The target is a bacterial MaoC-like domain-containing protein.

Target sequence: MSAEAVTGLRYVEEVSEGDALPPLTKAISTVQMMMYGAATWDFMRIHYDTDYARDKGFPQAFVDGQMLGAFLAQLVVDWAGDPGALRRLSLRYRNFAFPGDTVTCSGHVTRLLIEGDEALAECEVVAANQHGEIIAGPALAIVALAQRDK

Starting binder sequence: PKRFKIRIMIDPATGTSTVFAFDREDGELEVNQTRDKDLDAIVRRAKARLGDPDDEDLQVVITLAIN

Predicted structure:
């Protein structure tokens, strides 16, 4: 990783509407899904037991929607450079993601504004699989940016 | 499984909490972050985002991120 890829605060003065966020790509594995369930105390059987999922008519156990939300939150917070920057992310699910899928999170800045003392970027974000199918979103994310003269 | 779930993931290293508010029937997720330390206030705001569900329909889970 180059020195310029080291994270730091993103300043609103250096952002333009239309700017793309660096994409975030996640390879989905059964181990990752099990670790997520354990870390979040979310043991819904449909997310870790493929025989159970098949009995319910799905091809496999599938990714927990909160995990997809966490990926999209990571996308915008990593871009903003401040671990607590996410003000709002609202999303709906379109399709399932399964072990073996690659999920790519992407987005772009749609609006910049100042509310009170806070600079905000509104971003449109989406998670899609390796076939281009939308898994979650498109969604609106609102993230706080730094200001150079504050 | 209950219809509504609130998960608050506390990261002590950064002093932030990530809040997930999920409506399983509508397939809708809201995520936000806060440095507020008042867990009752965090839960109340997340419940409001979900339409103030009855407690019998709501699961709340609080976890610590440990590194």
């Amino acid at each position: 990783m180059s020195a310029e890829a080291v994270t730091g605060l993103r300043y609103v003065e250096e952002v333009s509407e239309g700017d793309a966020l660096p994409p975030l790509t996640k390879a989905i594995s059964t181990v990752q899904m099990m670790m997520y369930g354990a870390a979040t105390w979310d043991f819904m059987r449909i997310h870790y037991d493929t025989d159970y999922a098949r009995d319910k008519g799905f091809p496999q156990a599938f990714v927990d929607g909160q995990m997809l939300g966490a990926f999209l939150a990571q996308l915008v917070v990593d871009w903003a450079g401040d671990p607590g920057a996410l003000r709002r992310l609202s999303l709906r699910y379109r399709n399932f993601a399964f072990p073996g899928d690659t999920v790519t999170c992407s987005g772009h800045v749609t609006r910049l504004l100042i509310e009170g003392d806070e600079a905000l970027a509104e971003c449109e974000v989406v998670a899609a699989n390796q076939h281009g199918e939308i898994i979650a979103g498109p969604a609106l994310a609102i993230v706080a940016l730094a200001q150079r003269d504050k | 499984p209950k219809r509504f779930k609130i998960r608050i993931m506390i990261d002590p290293a950064t002093g932030t909490s990530t809040v997930f508010a999920f409506d399983r029937e509508d397939g809708e997720l809201e995520v936000n972050q806060t440095r507020d330390k008042d867990l009752d206030a965090i839960v109340r705001r997340a419940k409001a985002r979900l339409g103030d569900p009855d407690d019998e329909d709501l699961q709340v889970v609080i976890t610590l991120a440990i590194n």

All structures and binding outcomes described here come from computation, not measurement.

## Design 1: Asn32 to Ile

Replacing binder Asn32 with Ile is predicted to impair binding relative to the starting design. Asn32 sits on the binder's third strand and only grazes target Leu86, Arg87 and Arg88. The Ile variant cannot be placed reliably on the target, and such light contacts do not explain why.

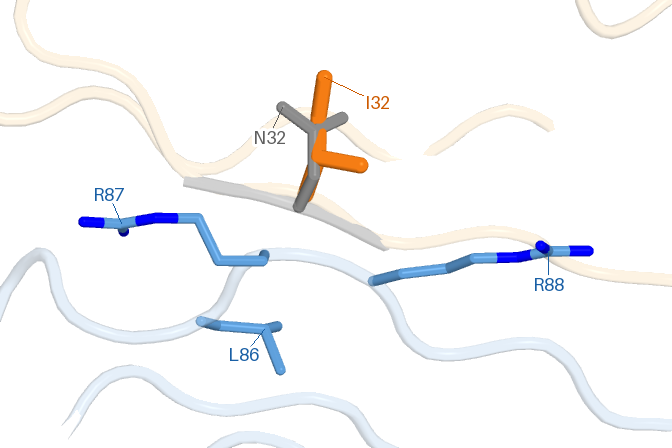
Binder Asn32 to Ile, with the old side chain in gray, the new one in orange, and target Leu86, Arg87 and Arg88 in blue. Here and below, any dashes link polar atoms that lie close in one sampled model; the discussion ignores those that don't recur across predictions.

## Design 2: positions 7, 29 and 31

Changing binder Arg7 to Ser, Leu29 to Asn and Val31 to Tyr leaves computed binding about level with the start. On the first strand, Ser7 keeps the hydrogen bond to target Gln66 but gives up arginine's contacts with Tyr36 and Thr40. On the third, Asn29 and Tyr31 preserve the backbone pairing with target Leu91 and Leu89. Asn29 adds a hydrogen bond to target Tyr93, while Tyr31 reaches Gly69 and the backbone of Gln66. Gains and losses may cancel, and none of the replacements is kept.

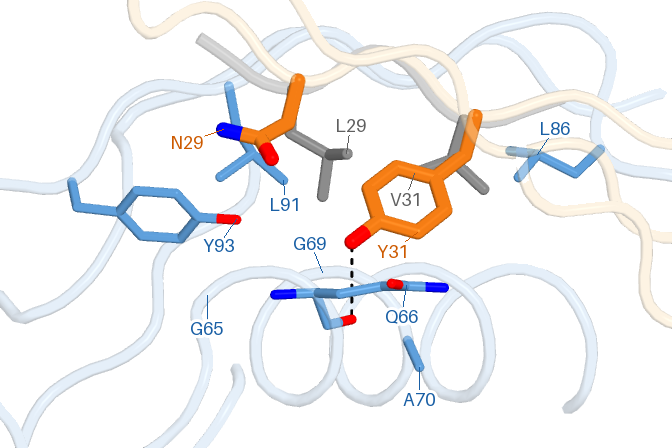
Binder Val31 to Tyr and Leu29 to Asn near target Gln66, Gly69, Leu91 and Tyr93.

## Design 3: Leu29 to Phe

With binder Leu29 changed to Phe, computed binding goes down sharply. Leu29 lies against target Gln66, Leu91 and Tyr93, with a backbone hydrogen bond to Leu91. The variant yields no dependable model of the complex, but a rigid aromatic ring may be too bulky for this space.

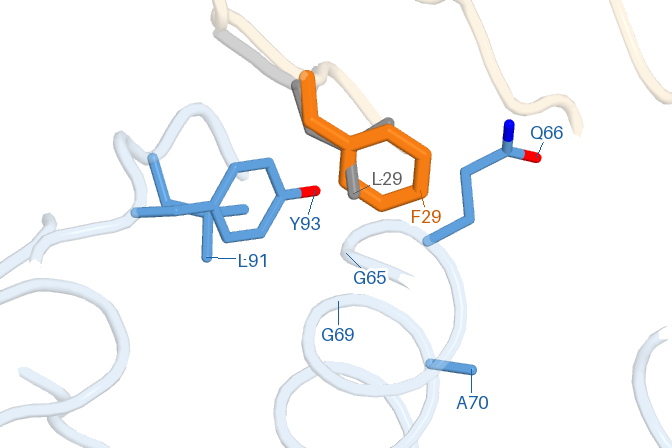
Binder Leu29 to Phe among target Gln66, Leu91 and Tyr93.

## Design 4: Arg35 to Trp

Arg35 to Trp, in a binder loop, gives a poorer predicted binder than the start. Arginine forms a salt bridge with target Asp82, whereas the uncharged tryptophan rests on Gly84. Binder Arg7 also loses its hydrogen bond to target Gln66. The new packing apparently does not make up for the lost polar contacts.

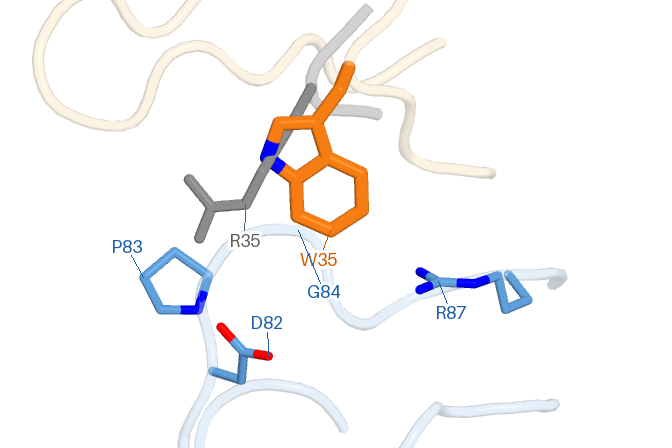
Binder Arg35 to Trp beside target Asp82, Pro83, Gly84 and Arg87.

## Design 5: Arg35 to Ile

Changing binder Arg35 to Ile also scores below the start. Isoleucine cannot form a salt bridge with target Asp82, and the variant's position on the target is uncertain. Since both hydrophobic replacements fare worse, this loop position may prefer a polar or positively charged side chain.

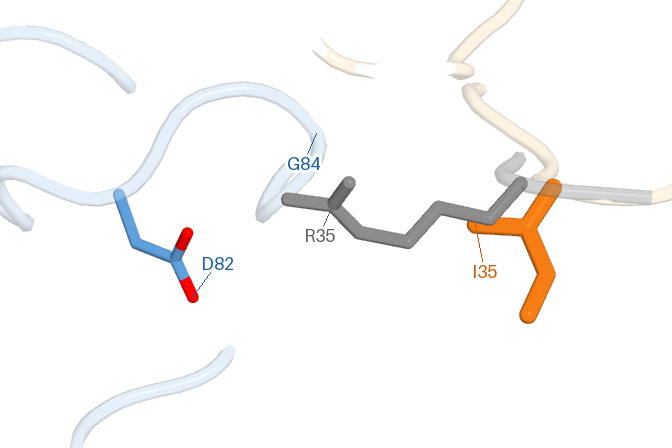
Binder Arg35 to Ile near target Asp82 and Gly84.

## Design 6: Thr16 to Val

Thr16 to Val, on the binder's second strand, is predicted to stabilize the complex. Both residues lie against target Gly84. Valine has nearly the shape of threonine, with a methyl in place of the hydroxyl, so it may be easier to bury there. Elsewhere, binder Gly27 gains a backbone hydrogen bond with target Tyr93. Binder Arg35 loses its salt bridge with target Asp82, which suggests that this pair is dispensable. Val16 is carried forward in the best design so far.

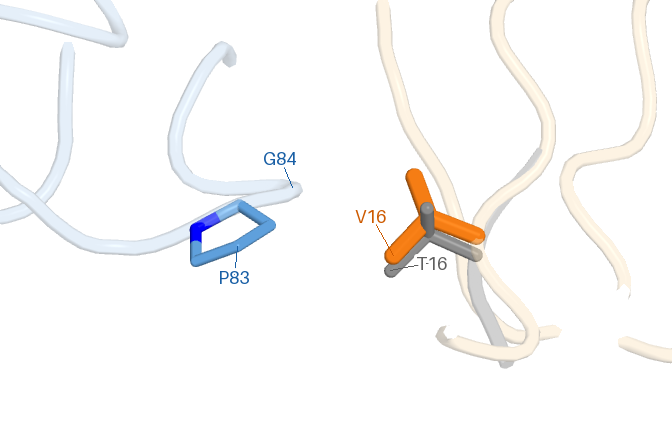
Binder Thr16 to Val next to target Pro83 and Gly84.

## Design 7: positions 26, 30 and 33

Together, binder Asp26 to Tyr, Glu30 to Thr and Gln33 to His are predicted to destabilize the complex relative to the best design so far. In the loop, Tyr26 loses a backbone hydrogen bond to target Arg92. On the third strand, Thr30 touches target Arg88 but cannot supply glutamate's salt bridge. His33 stays paired with target Leu86, trading hydrogen bonds to the backbone of Gly84 and Ala85 for one to Pro83. Any of these losses could contribute, and the return of the salt bridge between binder Arg35 and target Asp82 does not offset them.

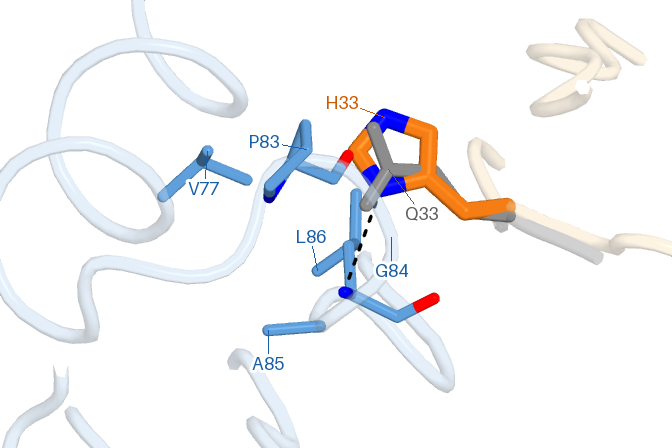
Binder Gln33 to His beside target Pro83, Gly84, Ala85 and Leu86.

## Design 8: Asn32 to Leu

Binder Asn32 to Leu scores below the best design so far. Old and new side chains alike only brush target Leu86 and Arg87, so the contacts offer no explanation.

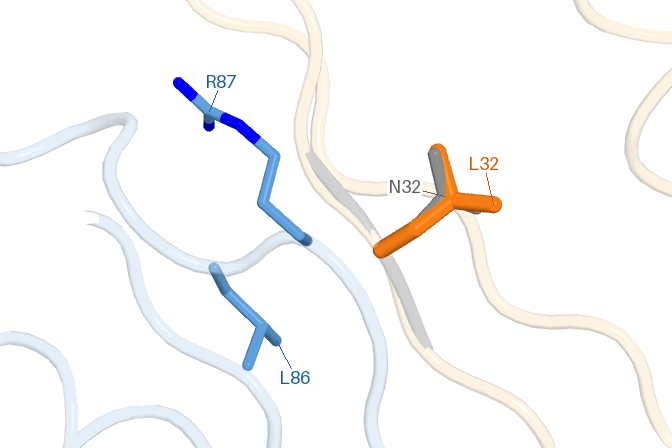
Binder Asn32 to Leu near target Leu86 and Arg87.

## Design 9: Leu29 to Ala

Shortening binder Leu29 to Ala makes little difference to predicted binding. Alanine no longer reaches target Gln66, but it still touches Leu91 and Tyr93 and keeps the backbone hydrogen bond. Strand pairing seems to matter more here than the length of the side chain. Leu29 stays.

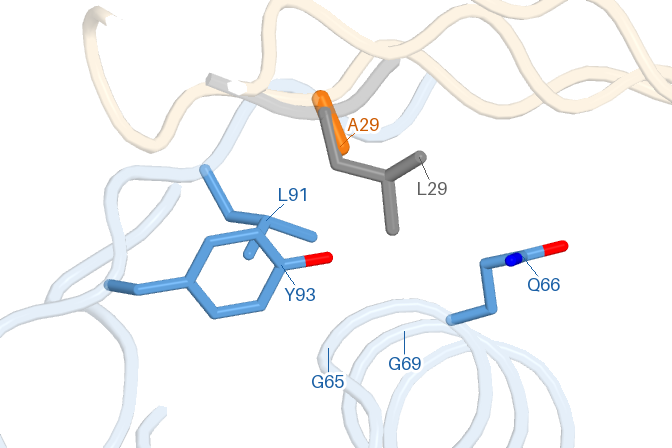
Binder Leu29 to Ala with target Gln66, Leu91 and Tyr93.

## Design 10: positions 24, 30 and 61

When binder Arg24 to Trp, Glu30 to Trp and Val61 to Ile are combined, computed binding goes down. Positions 24, in a loop, and 61, on the fourth strand, make only marginal contact before and after. Trp30 lies across target Arg88 and Ser90 but forfeits the salt bridge with Arg88. Design 7 shares that loss, making it a plausible cause, although neither design isolates it.

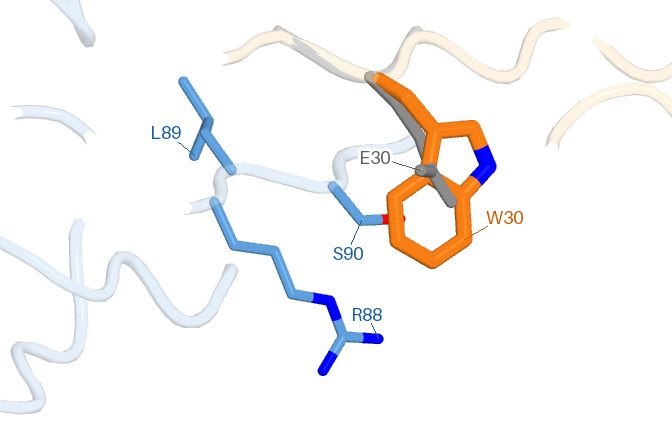
Binder Glu30 to Trp over target Arg88, Leu89 and Ser90.

## Design 11: Ile66 to Leu

Ile66 to Leu, near the binder's C terminus, scores about the same as the best design so far. Neither residue makes lasting contact with the target, which fits the unchanged result. Ile66 is retained.

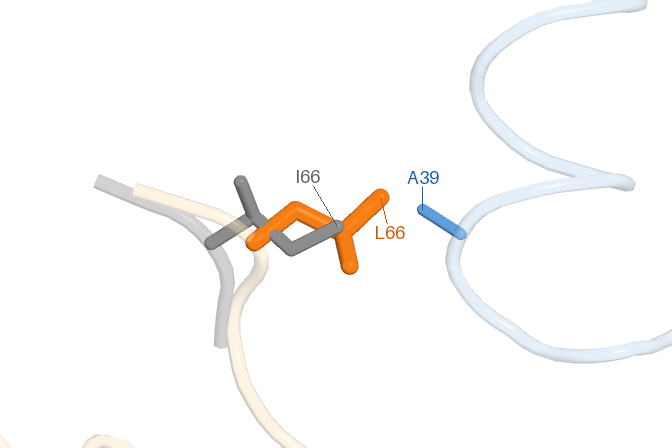
Binder Ile66 to Leu, shown with target Ala39.

## Design 12: Phe22 to Glu

Phe22 to Glu, on the binder's second strand, is predicted to improve binding greatly. Phenylalanine simply rests against target Tyr93. Glutamate lies against both Tyr93 and Gln66 and forms hydrogen bonds with them. Both target side chains can donate hydrogen bonds to a carboxylate, which probably outweighs repulsion from nearby target Asp64. Glu22 joins Val16 in the best design so far.

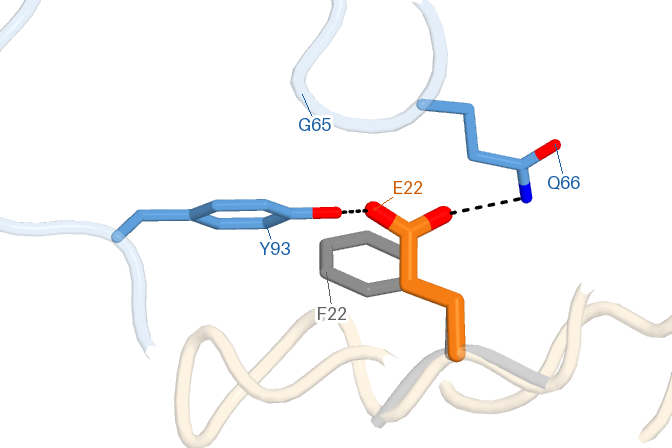
Binder Phe22 to Glu near target Gly65, Gln66 and Tyr93.

## Design 13: positions 7, 31 and 33

Combining binder Arg7 to Asn, Val31 to Phe and Gln33 to Ile produces a much poorer predicted binder. Beforehand, Arg7 bonds with target Tyr36, Thr40, Asp42 and Gln66, Val31 fits against Leu86 and Leu89, and Gln33 bonds to the backbone from Gly84 to Leu86. No reliable bound structure emerges afterward. Isoleucine cannot make glutamine's side-chain hydrogen bonds, which may contribute. Bulk at position 31 is a less certain cause, since Design 2 accommodates Tyr there alongside other changes.

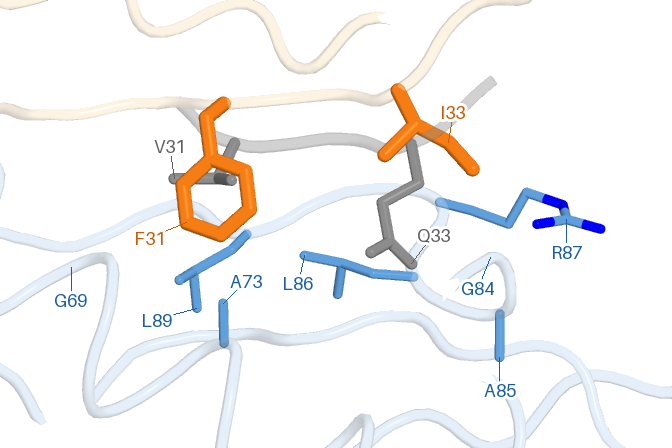
Binder Val31 to Phe and Gln33 to Ile near target Gly84, Ala85, Leu86 and Leu89.

## Design 14: Asn32 to Phe

Binder Asn32 to Phe leaves computed binding essentially unchanged. The ring only skims target Leu86, Arg87 and Arg88. Binder Arg49 gains packing against target Arg88, while binder Glu22 loses its packing against target Gln66. The best design so far stays as it is.

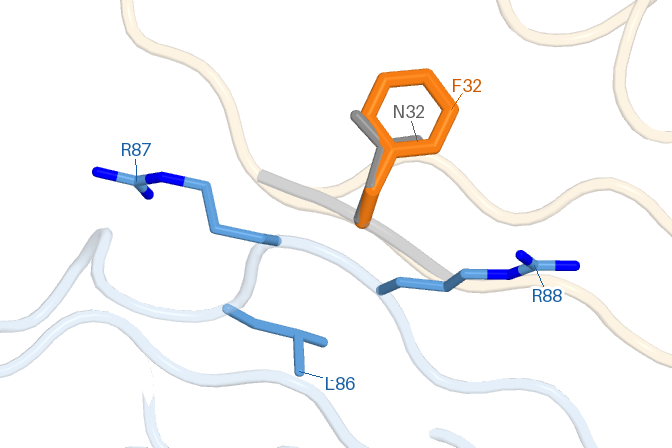
Binder Asn32 to Phe beside target Leu86, Arg87 and Arg88.

## Design 15: positions 7, 32 and 49

With binder Arg7 to Val, Asn32 to Phe and Arg49 to Leu, computed binding goes up. Val7 gives up arginine's polar network but still touches target Thr40. Nearby, binder Lys5 gains a hydrogen bond to the Thr40 backbone, and binder Val61 settles against target Thr40 and Trp41. On the binder's helix, Leu49 removes a positive charge close to target Arg88, probably easing repulsion. Phe32 remains peripheral and is neutral alone, so the gain likely involves one or both of the other replacements. All three are carried forward.

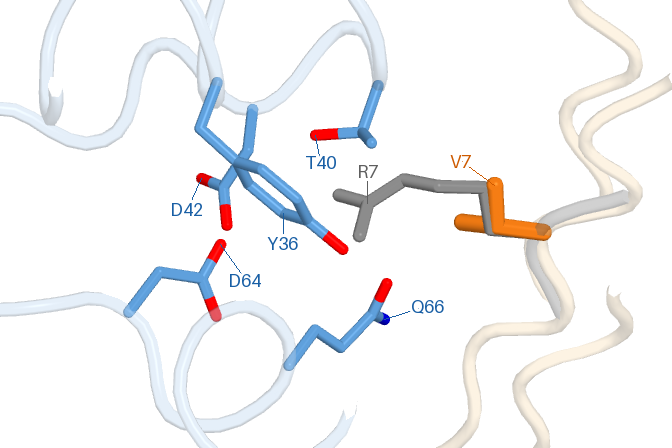
Binder Arg7 to Val near target Tyr36, Thr40, Asp42 and Gln66.

## Design 16: positions 1, 31 and 32

Changing binder Pro1 to Met, Val31 to Asn and Phe32 to Glu scores far below the best design so far. Before the change, the N-terminal Pro1 touches target Met44, Val31 sits against Leu86 and Leu89, and Phe32 makes little contact. The variant has no trustworthy placement on the target. Putting a polar asparagine against the two leucines may be costly, but its effect cannot be separated from the others.

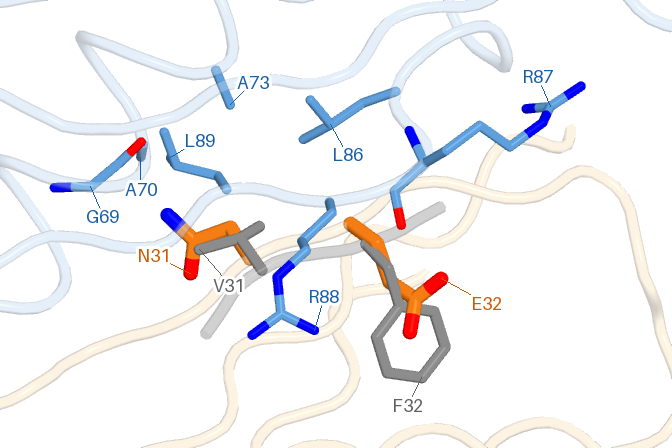
Binder Val31 to Asn and Phe32 to Glu near target Leu86, Arg87, Arg88 and Leu89.

## The best design overall

Design 15 is the best overall and a far better predicted binder than the start. It carries Arg7 to Val, Thr16 to Val, Phe22 to Glu, Asn32 to Phe and Arg49 to Leu.

Final binder sequence: PKRFKIVIMIDPATGVSTVFAEDREDGELEVFQTRDKDLDAIVRRAKALLGDPDDEDLQVVITLAIN

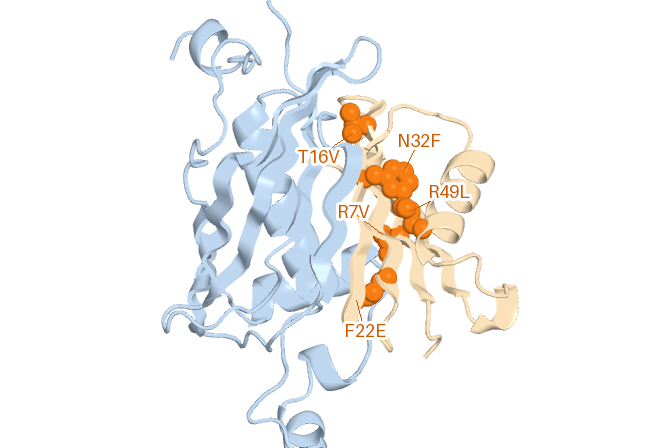
The whole final complex, with the target in pale blue, the binder in pale orange and side chains that differ from the start as orange spheres.

## What this target wants from a binder

The predictions favor a binder strand that pairs with the target's backbone, joining binder positions 27, 29, 31 and 33 to target Tyr93, Leu91, Leu89 and Leu86. Along that strand, the best design offers Glu28 and Glu30 to target Arg92 and Arg88, a hydrophobic Val31 to Leu86 and Leu89, and a hydrogen-bonding Gln33 to the loop backbone. Position 29 accepts Leu or the smaller Ala.

Beside this strand, the clearest predicted preferences are Glu at binder position 22, bonding with target Gln66 and Tyr93, and Val at position 16, against target Gly84. Binder Lys5, Val7 and Val61 cover target Thr40 to Asp42. Val7 and an uncharged Leu49 near target Arg88 are favored as part of a combination, with their separate contributions unknown.

The predictions disfavor Phe at binder position 29, Trp or Ile at 35, and Ile or Leu at 32, even though 32 hardly contacts the target. Combined replacements also argue, less directly, against removing the charge at 30, making 31 small and polar, or giving up Gln at 33.